User: The target is a bacterial pseudouridine 5-phosphate glycosidase.

Target sequence: MNFSQEVTTAKQQGKPIVALESTIISHGMPYPQNVKMAKTVEDIIRKEGAIPATIAIIDGKIKIGLEEDELELLASSSEVIKVSRRDLAETIATNRIGANHCSFNNDFVLN

Starting binder: NQEEELSKELEKFIKKVEERLEKLPDGDKKPKTMLKALLKLLKLGLKSADKIVKKIFIRIYESIMDQLNQ

In silico complex, binder last:
């Protein structure tokens, strides 16, 4: 699992972290409206003093908190698949790009 | 009309978040911060005429409330 620097710092500082499903980006609105909305959501969360942690599988790794280029990748790529907990091992083993849409966000972010 | 039903659902969730904020003990800042962020997000979703956008903000509400209820 790879935590972004922002999420790592937030864990160290005890800041609240808000896990977000990446399917709201990849399988929602068309590009570029989807990434624009994702950035707006993240900005609102930060302005209130929390840290957004959007979760995706990229290059066979579970990413917790995405960099801007990773958000763009999820928003613009036609190869992003929807990933449940059942599909995690296969997605990682095949180096696919996966968007999560289920409650397993809590498994990675909570404490 | 689905857009109207989504708006009513968002309005209901806004009221639930507001009530929970009012009942929160002063000493626990993490839930307060998360609920304040959620409140702003729900109000943004309510303003949109796009039902896809409203559905996304309903999903965000569910996700954040799940985190708080852990």
């Amino acid at each position: 699992m790879n935590f972004s620097q922002e999420v790592t710092t937030a864990k160290q500082q005890g800041k609240p972290i808000v896990a977000l499903e990446s399917t709201i980006i990849s399988h929602g609105m068309p590009y570029p409206q989807n990434v624009k909305m994702a950035k707006t959501v993240e900005d609102i969360i930060r302005k209130e003093g929390a840290i957004p942690a959007t979760i995706a599988i990229i290059d066979g790794k579970i990413k917790i908190g995405l960099e801007e280029d990773e958000l763009e990748l999820l928003a613009s790529s036609s190869e992003v698949i929807k990933v449940s907990r059942r599909d995690l091992a296969e997605t990682i083993a095949t180096n696919r790009i996966g968007a999560n849409h289920c409650s397993f966000n809590n498994d990675f972010v909570l404490n | 009309n689905q857009e109207e039903e989504l708006s009513k659902e968002l309005e209901k969730f806004i009221k639930k978040v507001e009530e929970r904020l009012e009942k929160l003990p002063d000493g626990d800042k993490k839930p307060k911060t998360m609920l304040k962020a959620l409140l702003k997000l729900l109000k943004l979703g309510l303003k949109s005429a796009d039902k896809i956008v409203k559905k996304i903000f309903i999903r965000i509400y569910e996700s954040i409330m799940d985190q708080l209820n852990q």

Model: All structures and effects here are computed, by comparing predicted interfaces, and none is measured.

User: The binder's Q67, in helix 3, lies against target V18, A19 and N106 and hydrogen-bonds to the A19 backbone. Does Q67D raise, lower or preserve binding?

Model: It lowers predicted binding sharply, and the starting design remains the reference. No reliable pose emerges. Aspartate is shorter and cannot donate a hydrogen bond, so it may be unable to replace glutamine's link to the backbone.

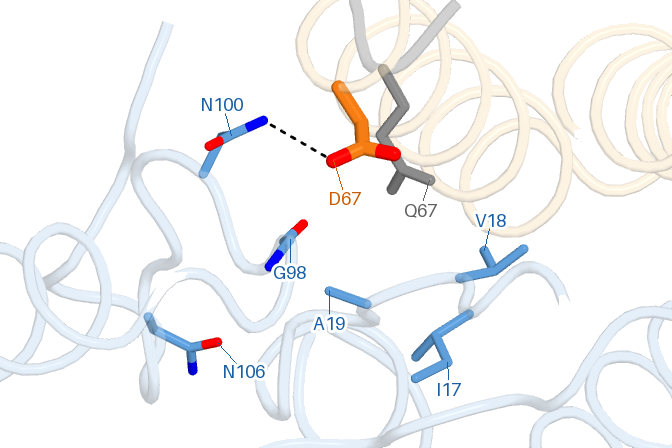
Q67D near target V18, A19 and N106, with the old side chain gray, the new one orange and target residues blue. These views use one predicted model apiece and draw its polar contacts as dashes; some don't hold up in repeat predictions, and the text doesn't count them.

User: D66, just before it, only grazes target N106. If D66R were made, would binding suffer?

Model: No, predicted binding improves, and this variant becomes the reference. Arginine brushes target C102, S103 and N106. Longer reach or the reversed charge may help, but such faint contacts leave the cause unclear.

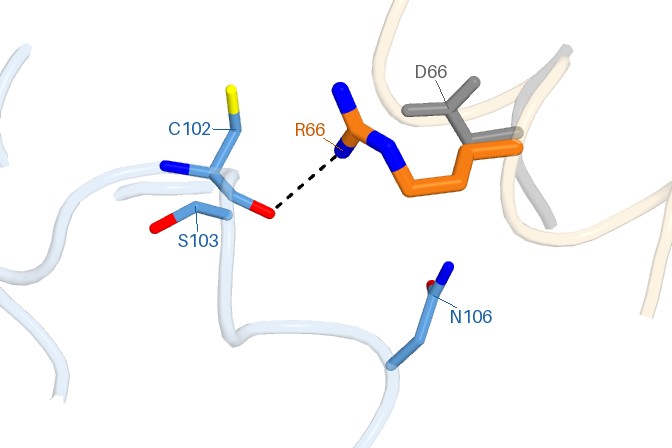
D66R beside target C102, S103 and N106.

User: The binder's K36, in helix 2, skims target E48, while F57, in helix 3, rests on target M37 and V41. Should K36P with F57M be considered a gain-of-binding variant?

Model: No, it is predicted to lose heavily, with no dependable pose. Proline could disrupt the helix, and methionine gives up an aromatic ring on a hydrophobic patch. Either could be responsible.

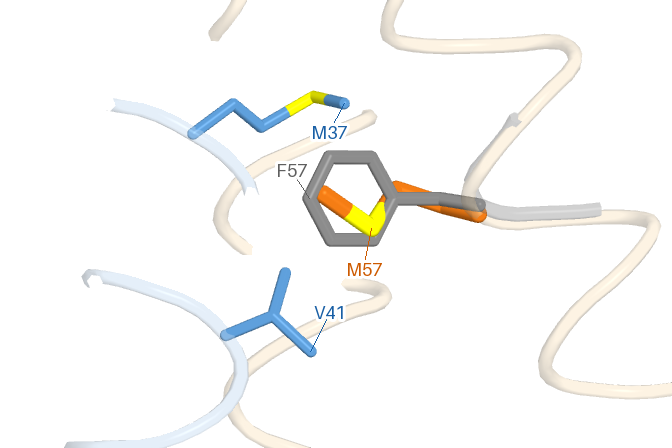
F57M near target M37 and V41, with the variant laid onto the earlier pose.

User: The binder's L44, in helix 2, hardly reaches target T40 and I44. Does L44F reduce binding?

Model: No, it increases predicted binding and becomes the reference. Phenylalanine settles against target M37, T40 and I44, although the binder's A37 loses contact with target I45. The larger ring probably covers a mostly nonpolar surface that leucine leaves exposed.

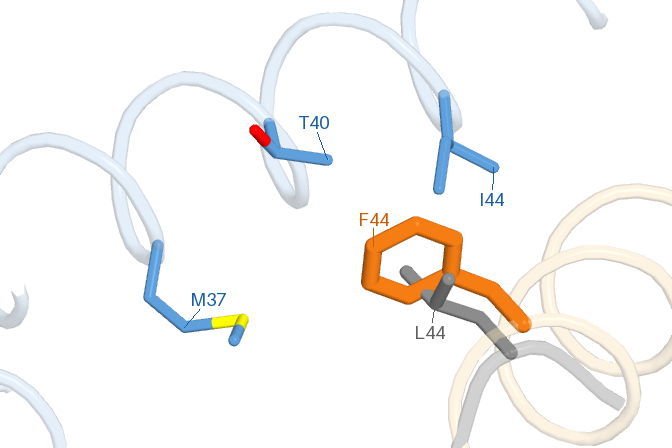
L44F beside target M37, T40 and I44.

User: In this reference, the binder's R59 forms a salt bridge with target E21, which R66 just brushes. How does R59Y with R66A compare?

Model: It is predicted to bind about as well, so the reference stays. Tyrosine hydrogen-bonds to target E21 and lies against E21 and I24, while alanine makes no lasting contact. The new interactions may offset the lost salt bridge, though the pairing hides each substitution's own effect.

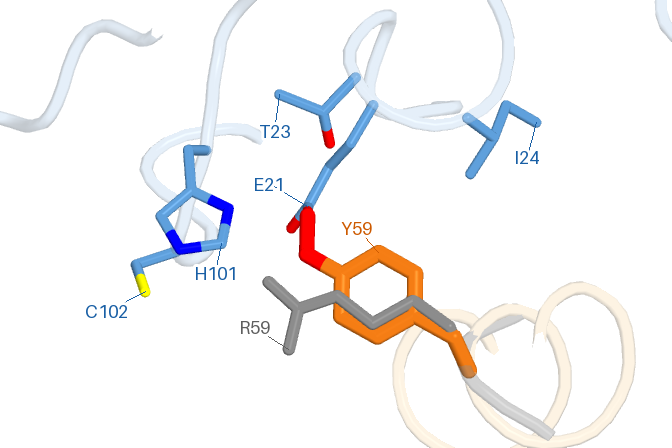
R59Y near target E21, T23 and I24.

User: The binder's A37, in helix 2, sits against target E48. Is it true that A37Y would leave binding unaffected?

Model: No, predicted binding drops steeply, and no pose can be trusted. Alanine appears to lie where the helix comes close to the target, probably leaving too little room for a ring.

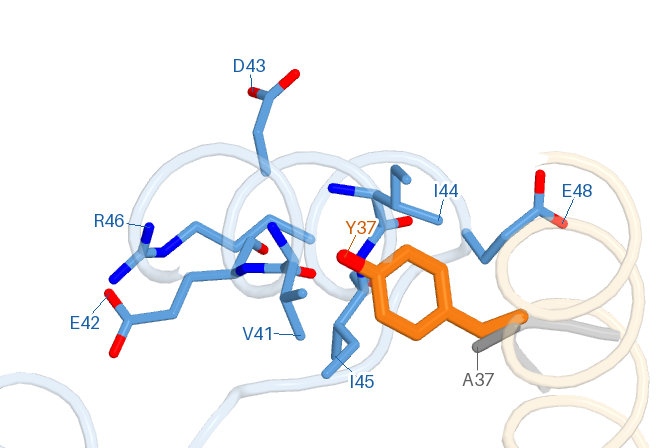
A37Y near target I44, I45 and E48, with the variant laid onto the earlier pose.

User: At that same contact with target E48, does A37S raise, lower or preserve binding?

Model: It lowers predicted binding greatly, again without a reliable pose. Serine is only slightly larger, so bulk is unlikely to be the whole story. Its hydroxyl may be costly to bury, and it favors helices less than alanine does.

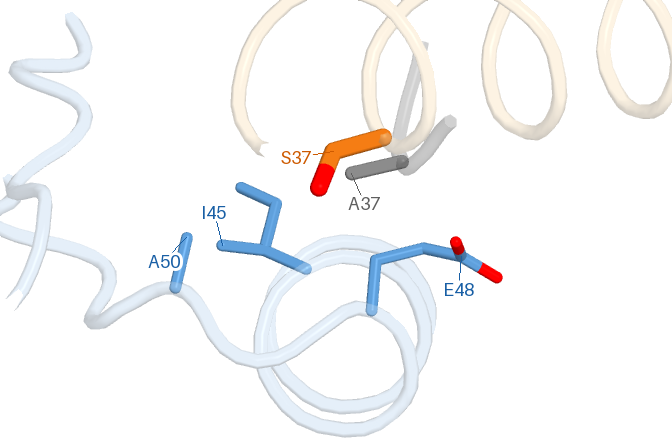
A37S near target I45, E48 and A50.

User: If A37R and Q67V were made together, changing the binder's contacts with target E48 and A19 respectively, would binding suffer?

Model: Yes, severely in the prediction, which finds no convincing pose. Arginine could in principle pair with target E48 but may not fit, and valine's side chain cannot hydrogen-bond. Their separate effects are unknown.

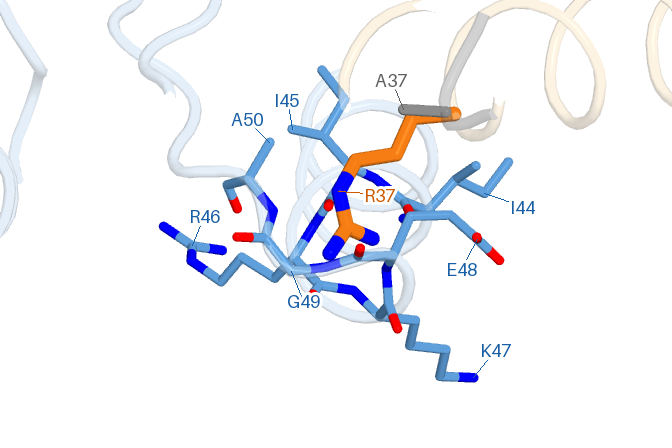
A37R near target I44, I45 and E48, with the variant laid onto the earlier pose.

User: Like A37, the binder's K40 lies against target E48, and it also forms a salt bridge there. Is A37E with K40M a gain-of-binding variant?

Model: No, the predicted loss is large and the pose is uncertain. The pair puts a negative charge near target E48 while removing a positive one, so repulsion may add to crowding. Neither substitution can be blamed alone.

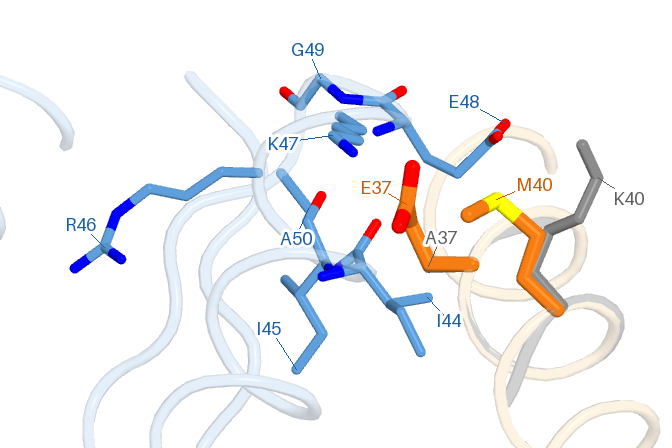
A37E and K40M near target I44, I45 and E48, with the variant laid onto the earlier pose.

User: The binder's G27 is in a loop, with no stable target contact. Does G27S reduce binding?

Model: No, predicted binding holds, and the reference is unchanged. Serine also stays clear of the target, which probably explains the tolerance.

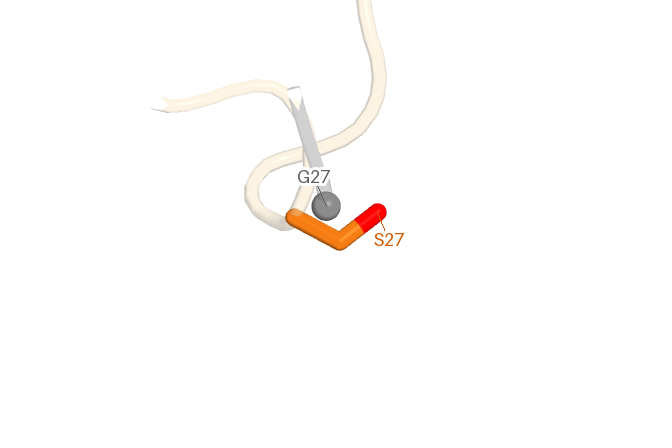
G27S, with no target residue close enough to be drawn.

User: The binder's R66 only grazes target E21. Describe how R66H binds compared with the reference.

Model: It is predicted to bind more weakly. Histidine does gain a hydrogen bond to target N106, so an added bond is no guarantee of improvement. The contacts do not account for the decline.

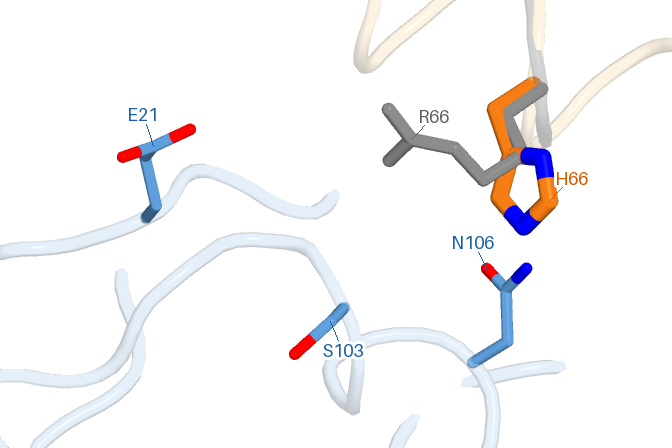
R66H near target E21, S103 and N106.

User: The binder's V53, in helix 3, nestles against target M29 and M37. Would V53I leave binding unaffected?

Model: Yes, essentially, according to the prediction, and valine stays. Isoleucine keeps the contact with target M37 but loses M29. A similar branched, nonpolar side chain seems to serve equally well.

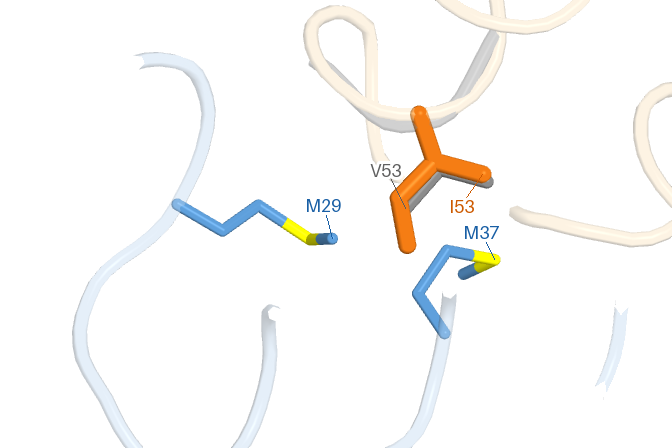
V53I beside target M29 and M37.

User: Returning to the binder's R66 and its light touch on target E21, does R66K raise, lower or preserve binding?

Model: It lowers predicted binding by a wide margin. Lysine merely skims target N106. Positive charge alone is apparently not enough, yet alanine is tolerated here alongside R59Y, so the pattern remains unexplained.

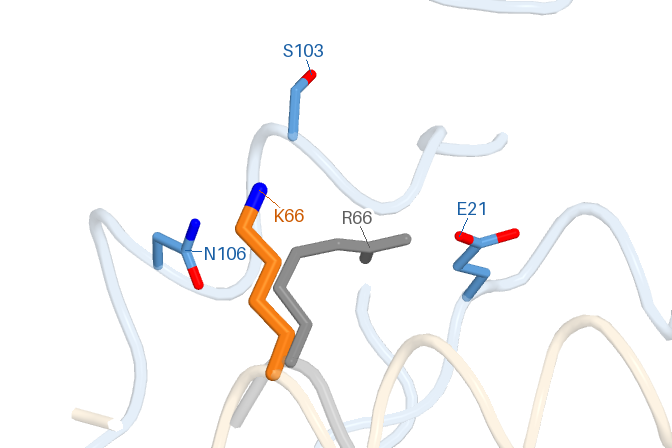
R66K near target E21, S103 and N106.

User: The binder's M34, in helix 2, rests on target V18, and S63, in helix 3, brushes target A19. Would binding suffer with M34L and S63V together?

Model: Yes, predicted binding falls a long way. Leucine touches target P16 instead of V18, and valine grazes A19 and E21. The binder's Q67 gains a hydrogen bond to the target's I17 backbone but stops packing on A19, and the binder's I56 loses target I24. The branched side chains may shift how the helices sit, though neither effect is isolated.

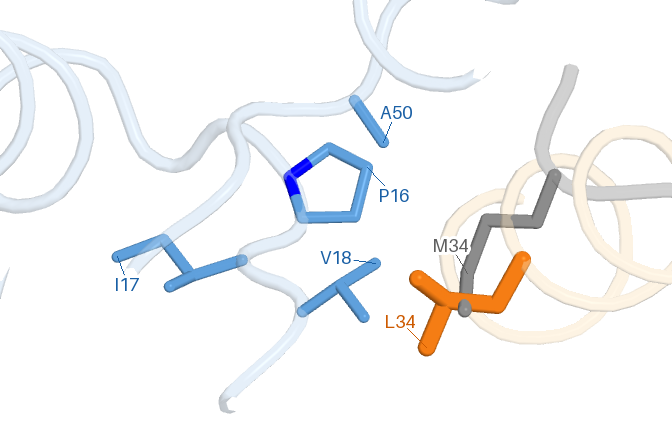
M34L near target P16, I17 and V18.

User: The binder's A37 contacts target E48, and its terminal Q70 hydrogen-bonds to the target's N106 backbone. Is A37G with Q70I a gain-of-binding variant?

Model: No, it shows a large predicted loss and no trustworthy pose. Glycine removes the contacting methyl and may loosen the helix, while isoleucine lacks glutamine's amide. Either might matter.

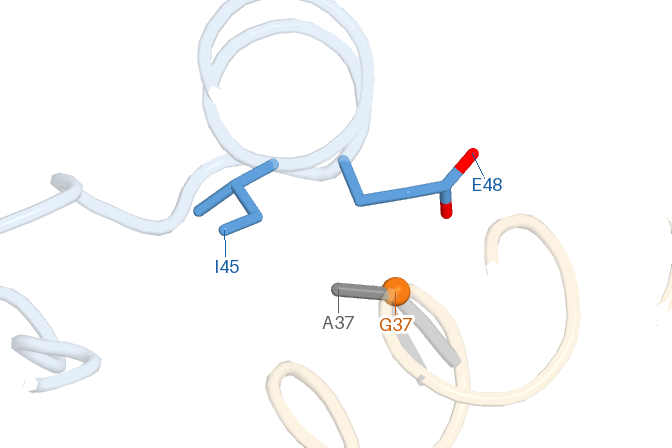
A37G near target I45 and E48, with the variant laid onto the earlier pose.

User: In the binder's helix 2, K36 skims target E48, and K43 has no persistent contact. Does K36R with K43Q reduce binding?

Model: No, predicted binding increases, and both substitutions enter the reference. Arginine still only skims target E48, glutamine stays off the target, and the binder's K40 loses its salt bridge to E48. These contacts do not explain the gain, and neither substitution can take sole credit.

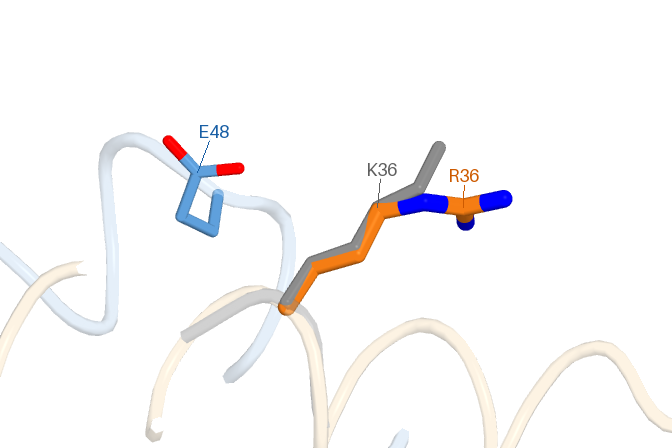
K36R beside target E48.

User: The binder's I60, in helix 3, lies against target I24 and V41. How does I60L compare with the reference?

Model: Its predicted binding is about the same, so isoleucine stays. Leucine keeps target V41 and loses I24. Similar hydrophobic bulk probably suffices here.

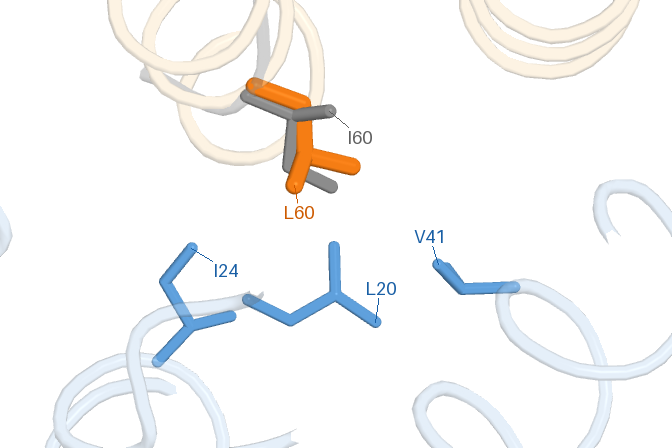
I60L near target L20, I24 and V41.

User: The binder's I52, also in helix 3, lightly touches target G28 and M29. Is it true that I52A would leave binding unaffected?

Model: Yes, predicted binding is essentially unchanged, and the reference stands. Alanine makes no sustained contact, suggesting that this edge of the interface contributes little.

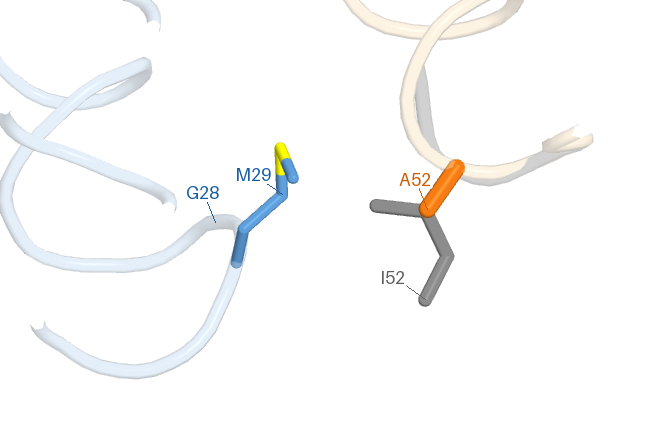
I52A near target G28 and M29.

User: In the current reference, the binder's A37 sits against target I45 and E48. Does A37H raise, lower or preserve binding?

Model: It lowers predicted binding markedly. The binder adopts a different pose, with histidine hydrogen-bonding to the backbone of target I24 and H27 and resting on M29 and M37. The ring probably cannot fit the original site, and the new arrangement does not compensate.

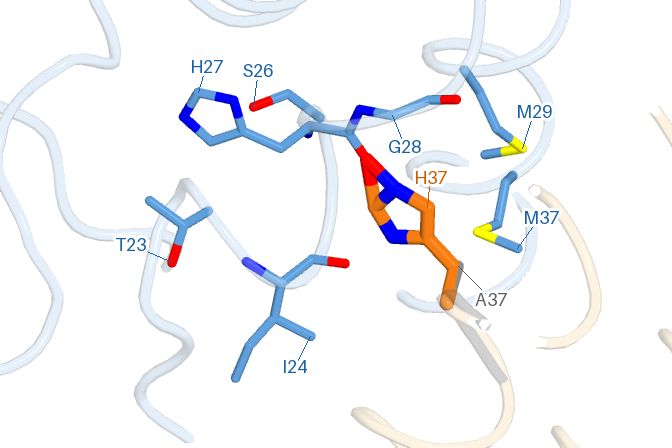
A37H near target I24, H27, M29 and M37, with the old binder laid onto the new pose.

User: Which design is best overall, and what does this target want from a binder?

Model: The best carries D66R, L44F, K36R and K43Q. It is predicted to bind far better than the start, with a confidently modelled interface.

Final binder: NQEEELSKELEKFIKKVEERLEKLPDGDKKPKTMLRALLKLLQFGLKSADKIVKKIFIRIYESIMRQLNQ

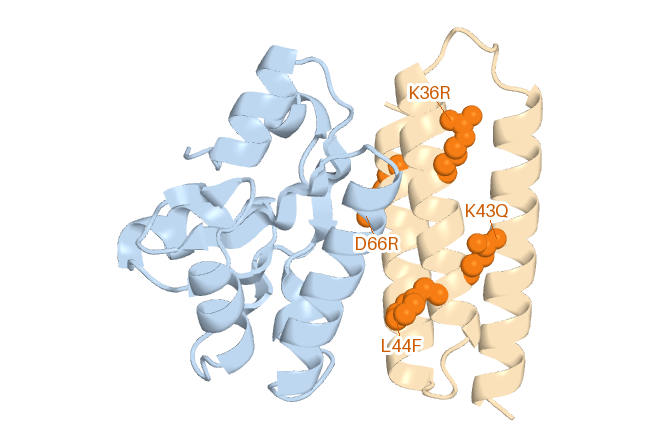
The whole final complex, with the target pale blue, the binder pale orange and side chains that differ from the start as orange spheres.

The predictions favor a largely hydrophobic face on helices 2 and 3. Binder L41, F44, F57 and I60 cover the target helix bearing M37, V41, I44 and I45, with phenylalanine preferred to leucine at 44. Binder V53 and I56 reach target M29, while M34 and I64 cover V18. Similar aliphatic side chains are tolerated at binder positions 53 and 60.

Polar contacts border this face: binder K30 and Q67 hydrogen-bond to the target backbone at G14 and A19, and R59 pairs with target E21. The predictions favor glutamine over aspartate at binder position 67, arginine over aspartate, histidine or lysine at 66, and R36 with Q43 as a pair. Binder positions 27 and 52 appear permissive.

Above all, they favor alanine at binder position 37, against target I45 and E48, since every variant replacing it fares far worse. They also argue against K36P with F57M, and against M34L with S63V.